Nanobody mutations against a Moraxella diphosphokinase

A leucine at the end of a β-strand lies at the heart of this site, where the starting nanobody meets both its side chain and its backbone. It belongs to the target, 2-amino-4-hydroxy-6-hydroxymethyldihydropteridine diphosphokinase from Moraxella, and the site also includes a neighboring helix and the loop after the strand. All structures and outcomes described here are computed predictions, and none comes from an experiment.

Target sequence: MTDGQVERLVIALGSNHQADTAFACALHKLNELGEIQLSQVVMGRDFTGRSQRVYHNACAYIVLTKSMQYTDIEQLLKQIERDCGRNPAKKCAEYDYEVAMDLDILAVFADDKWQMNPARLPLKSHDLSGVKEVAGFLLA

Starting nanobody: QVQLQESGGGLVQPGGSLRLSCAASGTISGSYLLGWYRQAPGKERELVASILKGGTTFYAESVEGRFTISRDNVKNTLYLQMNSLKPEDTAMYYCRDFNRNSWGQGTQVTVSS

The two are predicted to dock like this:
Amino acid sequence: MTDGQVERLVIALGSNHQADTAFACALHKLNELGEIQLSQVVMGRDFTGRSQRVYHNACAYIVLTKSMQYTDIEQLLKQIERDCGRNPAKKCAEYDYEVAMDLDILAVFADDKWQMNPARLPLKSHDLSGVKEVAGFLLA
Amino acid sequence: QVQLQESGGGLVQPGGSLRLSCAASGTISGSYLLGWYRQAPGKERELVASILKGGTTFYAESVEGRFTISRDNVKNTLYLQMNSLKPEDTAMYYCRDFNRNSWGQGTQVTVSS
């Protein structure tokens, strides 16, 4: 990713365990960083077949109040995942996998340009509608 | 686009109460996240309360226990009940629909003796 100061970002939110609580927690904490535009939340089954739980997915476009280094954002998102996730451990059976709160950086705006996160390409199907909704210019 | 209009602001004494309303020109039943922001003079706008479609709420620490957010999807209205008001609650209050990226014009709340 970039060494520049990130001014805006697009993230993916995902949860298959107590998703309303996890989303509310995560969105509140993310809103402390800047202004958020949120996509509709979509629900679906785990495409990997590893869980019978329903996933909740959305994307958020965030304008940071103060620009930040990319690595600081990564660290902060990890902390939010921990704070808003109820289950950090392996309480799940191998075929009943819990995802309490996932926050993934899809793209950042730094150095006067948008930059896609190569670790998240190609975009997952459950993120496409959310990205189209809040950051459709990235799909061109 | 949905238009939002706040009302219910005014001048109130410390310890008093106000109920803010935010009327939407269209349906809010499909909006996942709604919230109330405030902006005091010389400060940045801050989120004070939010509510999910399912009813889960979150509050800034400065207002928790004193403010209550609610939504009425039939009337397409978002509310903020503000109790035990303090001078530091003085601000312009805005409602927001996070999904439609819509803001209201604001309603002034002034807490002064």
């Amino acid at each position: 990713m970039t060494d520049g100061q990130v001014e805006r970002l697009v993230i993916a939110l995902g949860s298959n365990h107590q998703a309303d609580t996890a989303f509310a927690c995560a969105l509140h904490k993310l809103n402390e960083l800047g202004e958020i535009q949120l996509s509709q939340v979509v629900m679906g089954r785990d495409f990997t077949g590893r869980s019978q739980r329903v996933y909740h997915n959305a994307c958020a476009y965030i304008v940071l109040t103060k620009s930040m280094q990319y690595t600081d954002i990564e660290q902060l998102l990890k902390q939010i995942e921990r704070d808003c996730g109820r289950n950090p451990a392996k309480k799940c059976a191998e075929y009943d996998y819990e995802v309490a709160m996932d926050l993934d950086i899809l793209a950042v705006f730094a150095d006067d340009k948008w930059q896609m996160n190569p670790a998240r390409l190609p975009l997952k199907s459950h993120d496409l509608s959310g990205v189209k909704e809040v950051a459709g210019f990235l799909l061109a | 686009q949905v238009q939002l209009q706040e009302s219910g602001g005014g001048l109130v004494q410390p310890g008093g109460s106000l109920r803010l309303s935010c009327a939407a020109s269209g349906t809010i039943s499909g909006s996942y996240l709604l919230g109330w922001y405030r902006q005091a003079p010389g400060k940045e706008r801050e989120l004070v309360a939010s509510i999910l479609k399912g009813g889960t709420t979150f509050y800034a620490e400065s207002v928790e226990g004193r403010f209550t957010i609610s939504r009425d999807n039939v009337k397409n209205t978002l509310y903020l009940q503000m109790n035990s008001l303090k001078p530091e609650d003085t601000a312009m209050y805005y409602c927001r629909d996070f999904n439609r990226n819509s803001w209201g014009q604001g309603t002034q709340v002034t807490v002064s003796s």

Residues are numbered sequentially along each chain, without an antibody numbering scheme. Every mutation is in the nanobody, and each design is compared with the parent sequence, the best one found up to that point.

Design 1. In CDR3, phenylalanine 98 is mutated to threonine and asparagine 101 to histidine. Phe98 rests on target Ile36 and shares a backbone hydrogen bond with Leu38, while Asn101 lies against Gln37. For this binder, the predicted association is disfavored relative to the parent sequence. No reliable pose emerges, and neither mutation can be singled out.

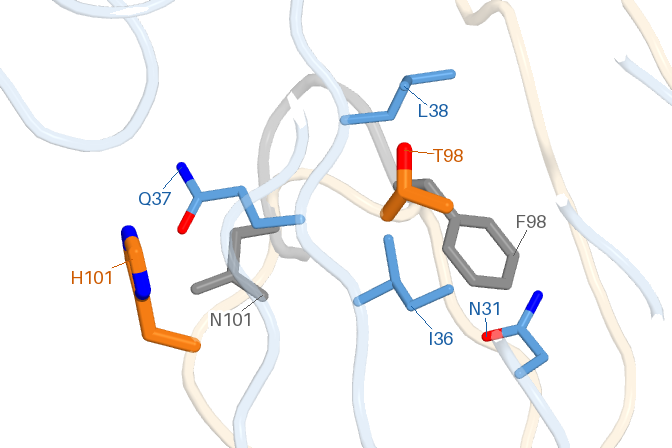
Phe98 to threonine and Asn101 to histidine near target Ile36, Gln37 and Leu38, with old side chains gray, new ones orange and target residues blue. In every panel, a dashed line is a polar contact in that particular model; the text goes by what most predictions agree on, which may be fewer bonds.

Design 2. Leucine 33 in CDR1 becomes tyrosine, and threonine 56 in CDR2 becomes valine. Leu33 contacts target Leu27 and Leu38, whereas Thr56 only grazes Asp20 and Ala24. Following these mutations, the target is expected to be bound far better, and both are carried forward. Tyr33 keeps the leucine contacts and adds a hydrogen bond to target Asn31, and Val56 settles against Asp20. The added bond and the closer fit may both help.

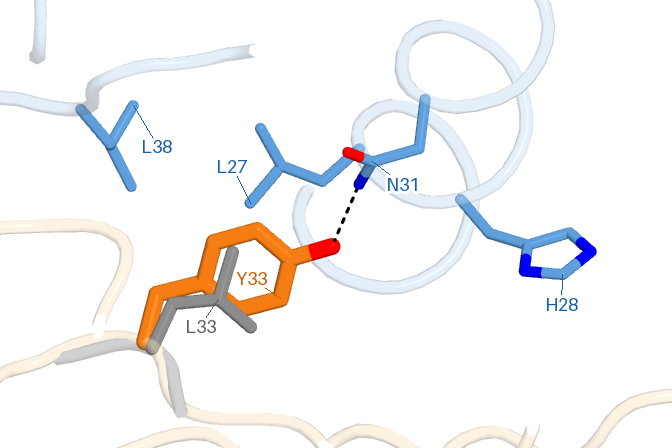
Leu33 to tyrosine, with target Leu27, His28, Asn31 and Leu38.

Design 3. Serine 31 in CDR1 is changed to glycine and phenylalanine 98 to aspartate. Ser31 brushes target Gln40, and Phe98 makes its backbone bond to Leu38. Predicted binding deteriorates sharply, and the variant cannot be placed with confidence. A charge may be unwelcome beside the target's nonpolar residues, or glycine may loosen CDR1.

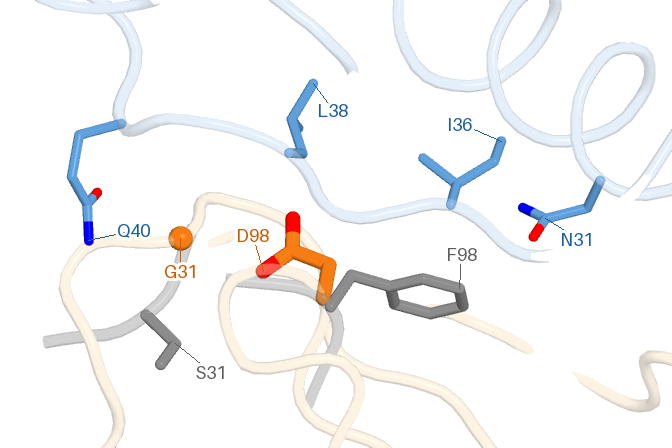
Phe98 to aspartate and Ser31 to glycine, overlaid on the parent's pose, with target Asn31, Ile36, Leu38 and Gln40.

Design 4. Asparagine 99 in CDR3, which hydrogen bonds to the backbone of target Leu38 and Ser39, is mutated to aspartate. The variant is predicted to bind far worse, and its pose is uncertain. Aspartate has nearly the same shape but carries a negative charge and cannot donate a side-chain hydrogen bond, so the target backbone probably calls for a neutral donor.

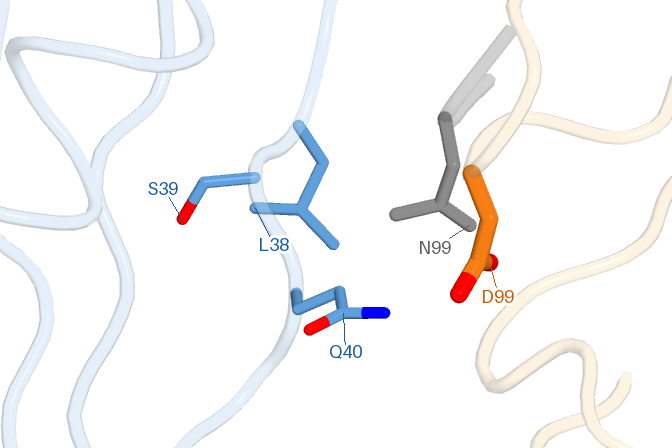
Asn99 to aspartate, with target Leu38, Ser39 and Gln40.

Design 5. Tyrosine 32 in CDR1 becomes phenylalanine. Tyr32 hydrogen bonds to target Asp20 and lies against Phe23, Leu38 and Val41. The modelled association is strongly disfavored relative to the parent sequence. Phe32 retains Leu38 and Val41 but loses both Asp20 and Phe23. Since only a hydroxyl is removed, its bond to Asp20 likely matters and may also position the ring.

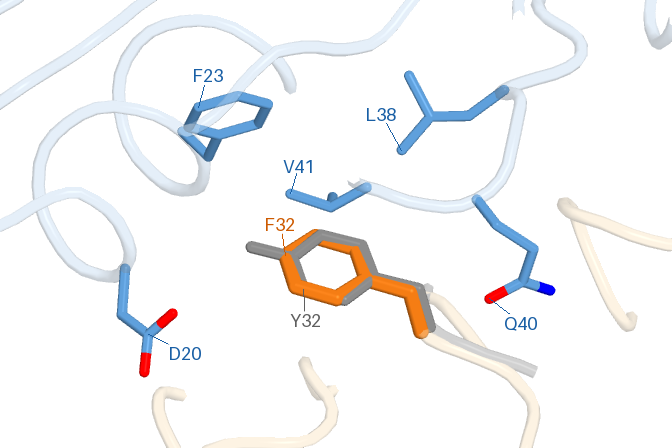
Tyr32 to phenylalanine, with target Asp20, Phe23, Leu38 and Val41.

Design 6. Asparagine 99, bonded to the backbone of target Leu38 and Ser39, is lengthened to glutamine. Following this mutation, the target is expected to be bound much worse. Gln99 touches both residues but bonds only to Ser39, and nanobody Gly30 loses its backbone bond to target Gln40. An amide alone is apparently insufficient, and the extra methylene may carry it out of register.

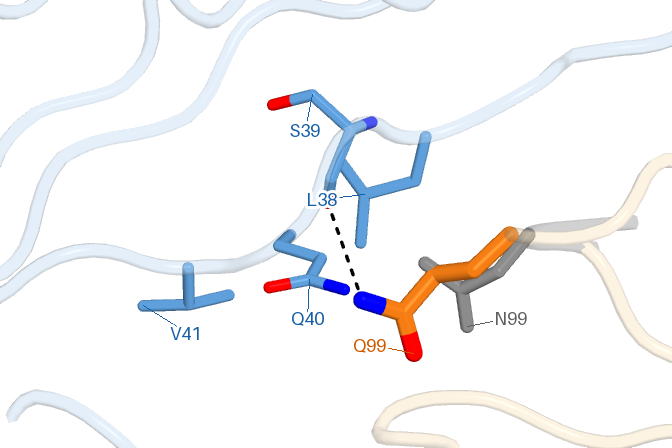
Asn99 to glutamine, with target Leu38, Ser39, Gln40 and Val41.

Design 7. Phenylalanine 98, whose backbone pairs with target Leu38, is mutated to methionine. For this variant, computed binding deteriorates greatly. The backbone bond survives, so the contacts do not explain the loss. The rigid ring may support the shape of CDR3 in a way that a flexible chain cannot.

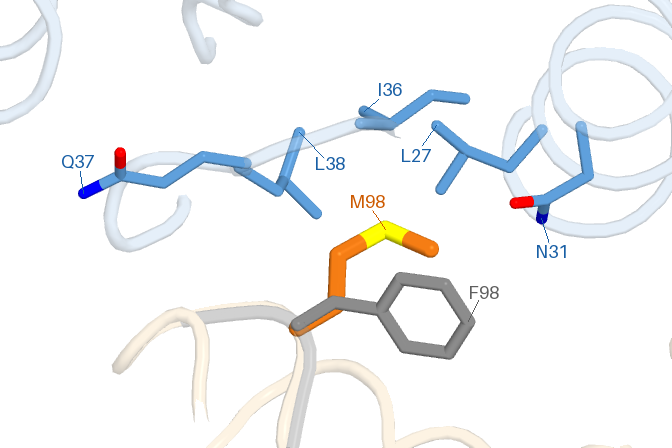
Phe98 to methionine, with target Leu27, Asn31, Ile36 and Leu38.

Design 8. Tyrosine 33 is changed to serine. Tyr33 covers target Leu27 and Leu38 and hydrogen bonds to Asn31. The variant is predicted to bind far worse and yields no dependable pose. Serine retains a hydroxyl, but it is probably too short to reach Asn31 or to cover the two leucines.

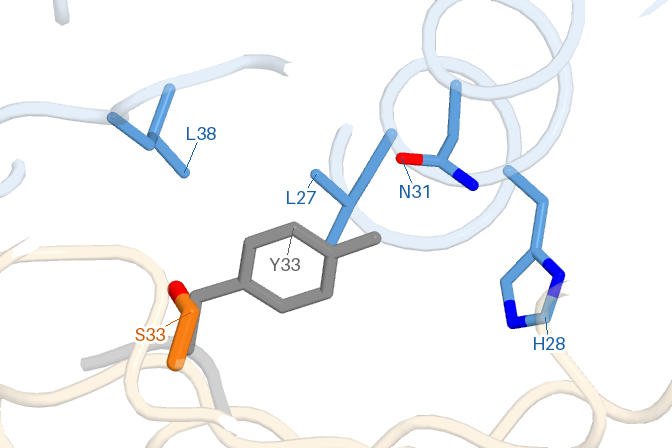
Tyr33 to serine, with target Leu27, His28, Asn31 and Leu38.

Design 9. Tyrosine 32 becomes tryptophan and asparagine 99 becomes histidine. Tyr32 joins target Asp20 to the patch of Phe23, Leu38 and Val41, while Asn99 holds the backbone of Leu38 and Ser39. The predicted association is heavily disfavored relative to the parent sequence, and the binding mode is unresolved. Both replacements are bulkier and relocate their hydrogen-bonding groups, so either could be responsible.

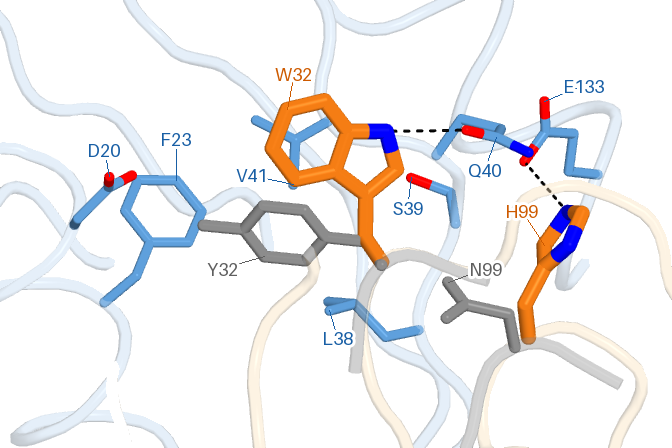
Tyr32 to tryptophan and Asn99 to histidine, with target Asp20, Phe23, Leu38, Ser39 and Val41.

Design 10. Leucine 52 in CDR2, which rests on Asp20 and Ala24 of the target helix, is mutated to methionine. The target is expected to be bound about as well as by the parent sequence, which is retained. Met52 touches only Ala24, while nanobody Tyr32 gains packing against Asp20. These small shifts may offset each other.

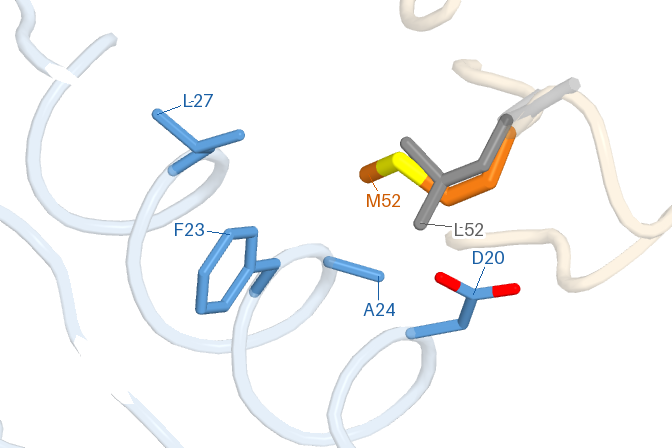
Leu52 to methionine, with target Asp20, Phe23, Ala24 and Leu27.

Design 11. Phenylalanine 58 in CDR2, which in the parent sequence lies against target His28, becomes glutamine. Predicted binding improves, and the mutation is carried forward. Gln58 keeps His28 and also contacts Ala24. A slimmer, flexible, polar side chain may fit this part of the helix more easily than a ring.

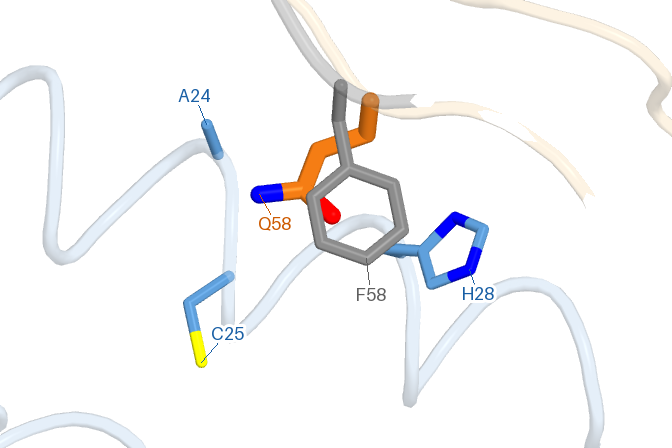
Phe58 to glutamine, with target Ala24, Cys25 and His28.

Design 12. Leucine 52, in contact with target Asp20 and Ala24, is shortened to valine. The variant is predicted to bind better and becomes the parent sequence. Val52 keeps both contacts, while nanobody Val56 gains target Thr21, and Phe98 gains Asn31 and Ile36. The smaller side chain plausibly lets the surrounding surfaces draw closer, which the longer methionine would not.

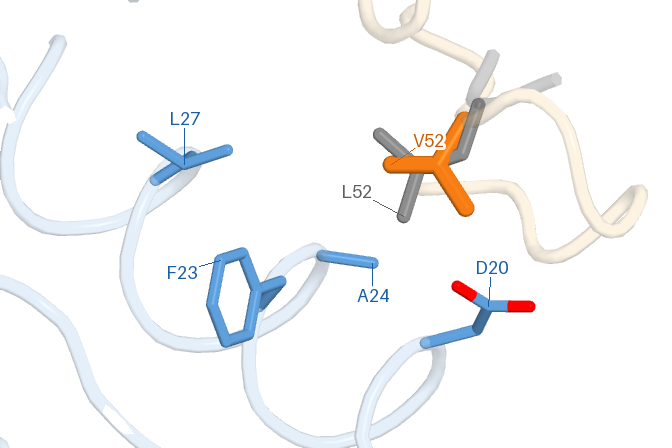
Leu52 to valine, with target Asp20, Phe23, Ala24 and Leu27.

Design 13. Tyrosine 33 is returned to leucine, and glutamine 58 is mutated to tyrosine. Tyr33 engages target Leu27, Leu38 and Asn31, and Gln58 touches Ala24 and His28. The computed association is disfavored relative to the parent sequence. Leu33 keeps the leucines but lacks the Asn31 bond, and Tyr58 adds target Cys25. Nanobody framework residues Tyr37, Leu47 and Trp103 gain contacts with Asn31, His28 and Glu35, respectively, while Val56 loses Ala24 and Phe98 loses Asn31. The missing bond, the restored ring at position 58, or both may outweigh the gains.

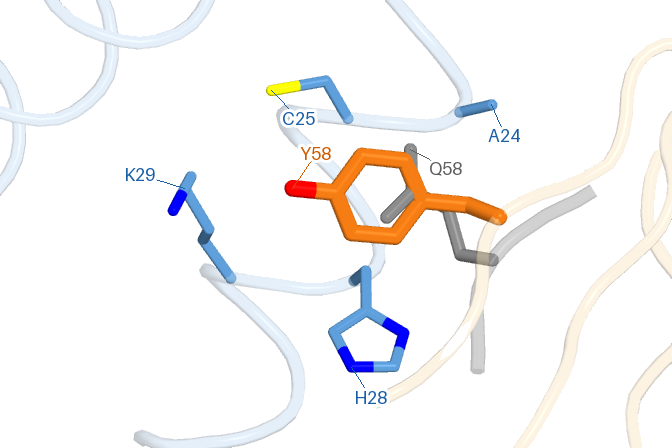
Gln58 to tyrosine, with target Ala24, Cys25, His28 and Lys29.

Design 14. Glycine 30 in CDR1, whose backbone hydrogen bonds to target Gln40, is changed to serine. The target is expected to be bound about equally well, and the parent sequence stands. Ser30 makes only glancing contact with Gln40, which suggests that this bond contributes little.

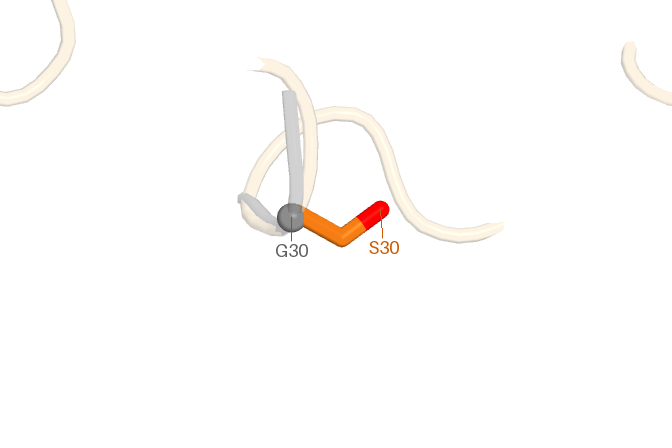
Gly30 to serine, with no target residue near enough to be drawn.

Design 15. Tyrosine 33 becomes proline, and glycine 54 in CDR2 becomes serine. Tyr33 spans target Leu27, Leu38 and Asn31, whereas Gly54 just skims Asp20. Predicted binding deteriorates severely, and no convincing pose is found. Proline removes the aromatic ring and constrains the backbone, a likely cost given design 8, although Ser54 may also contribute.

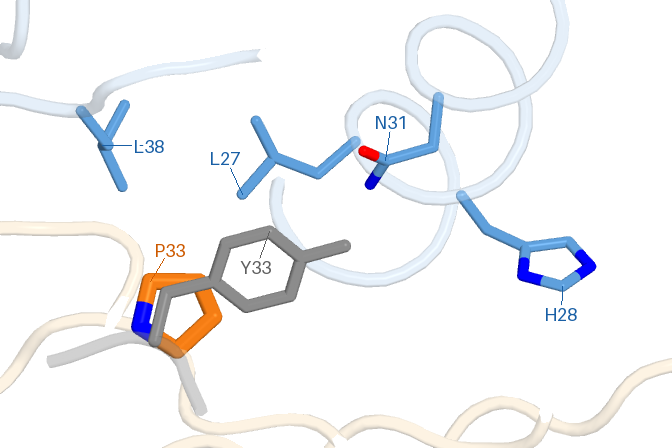
Tyr33 to proline, overlaid on the parent's pose, with target Leu27, His28, Asn31 and Leu38.

The best sequence overall is design 12, which differs from the start at Tyr33, Val52, Val56 and Gln58. It has a confidently modelled interface and is predicted to bind far better than the starting nanobody.

Final nanobody: QVQLQESGGGLVQPGGSLRLSCAASGTISGSYYLGWYRQAPGKERELVASIVKGGVTQYAESVEGRFTISRDNVKNTLYLQMNSLKPEDTAMYYCRDFNRNSWGQGTQVTVSS

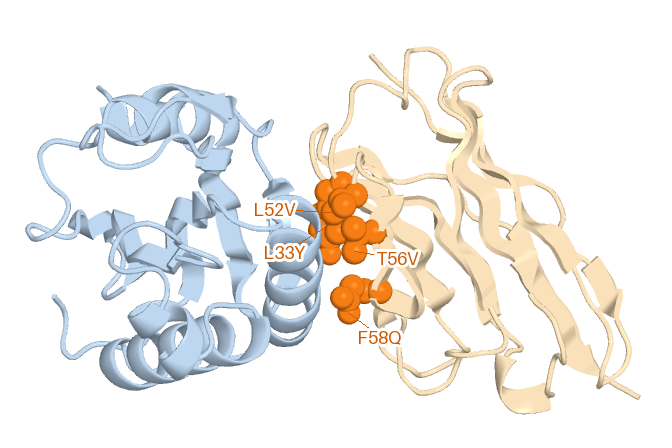
The final complex, with the target pale blue, the nanobody pale orange and the side chains that differ from the start as orange spheres.

The predictions favor a binder that surrounds target Leu38 with nonpolar surface and precisely placed hydrogen bonds. In CDR1, tyrosine is preferred at position 32, reaching target Asp20 while covering Phe23, Leu38 and Val41, and at position 33, covering Leu27 and Leu38 while bonding to Asn31. In CDR3, the predictions favor phenylalanine at 98 and the short, neutral amide of asparagine at 99, both bonded to the target backbone. Arg96 also bonds to the backbone of target Ile36, and framework Tyr37 and Leu47 meet Asn31, but these three are untested.

Along the target helix, less bulk is favored in CDR2, with valine at 52 and glutamine at 58. Valine at 56 also fits, although it is never tested alone. Methionine at 52 and serine at 30 are tolerated without predicted gain. The predictions argue against removing the hydroxyl at 32, shrinking 33 to serine, exchanging the ring at 98 for a flexible chain, and charging or lengthening the side chain at 99.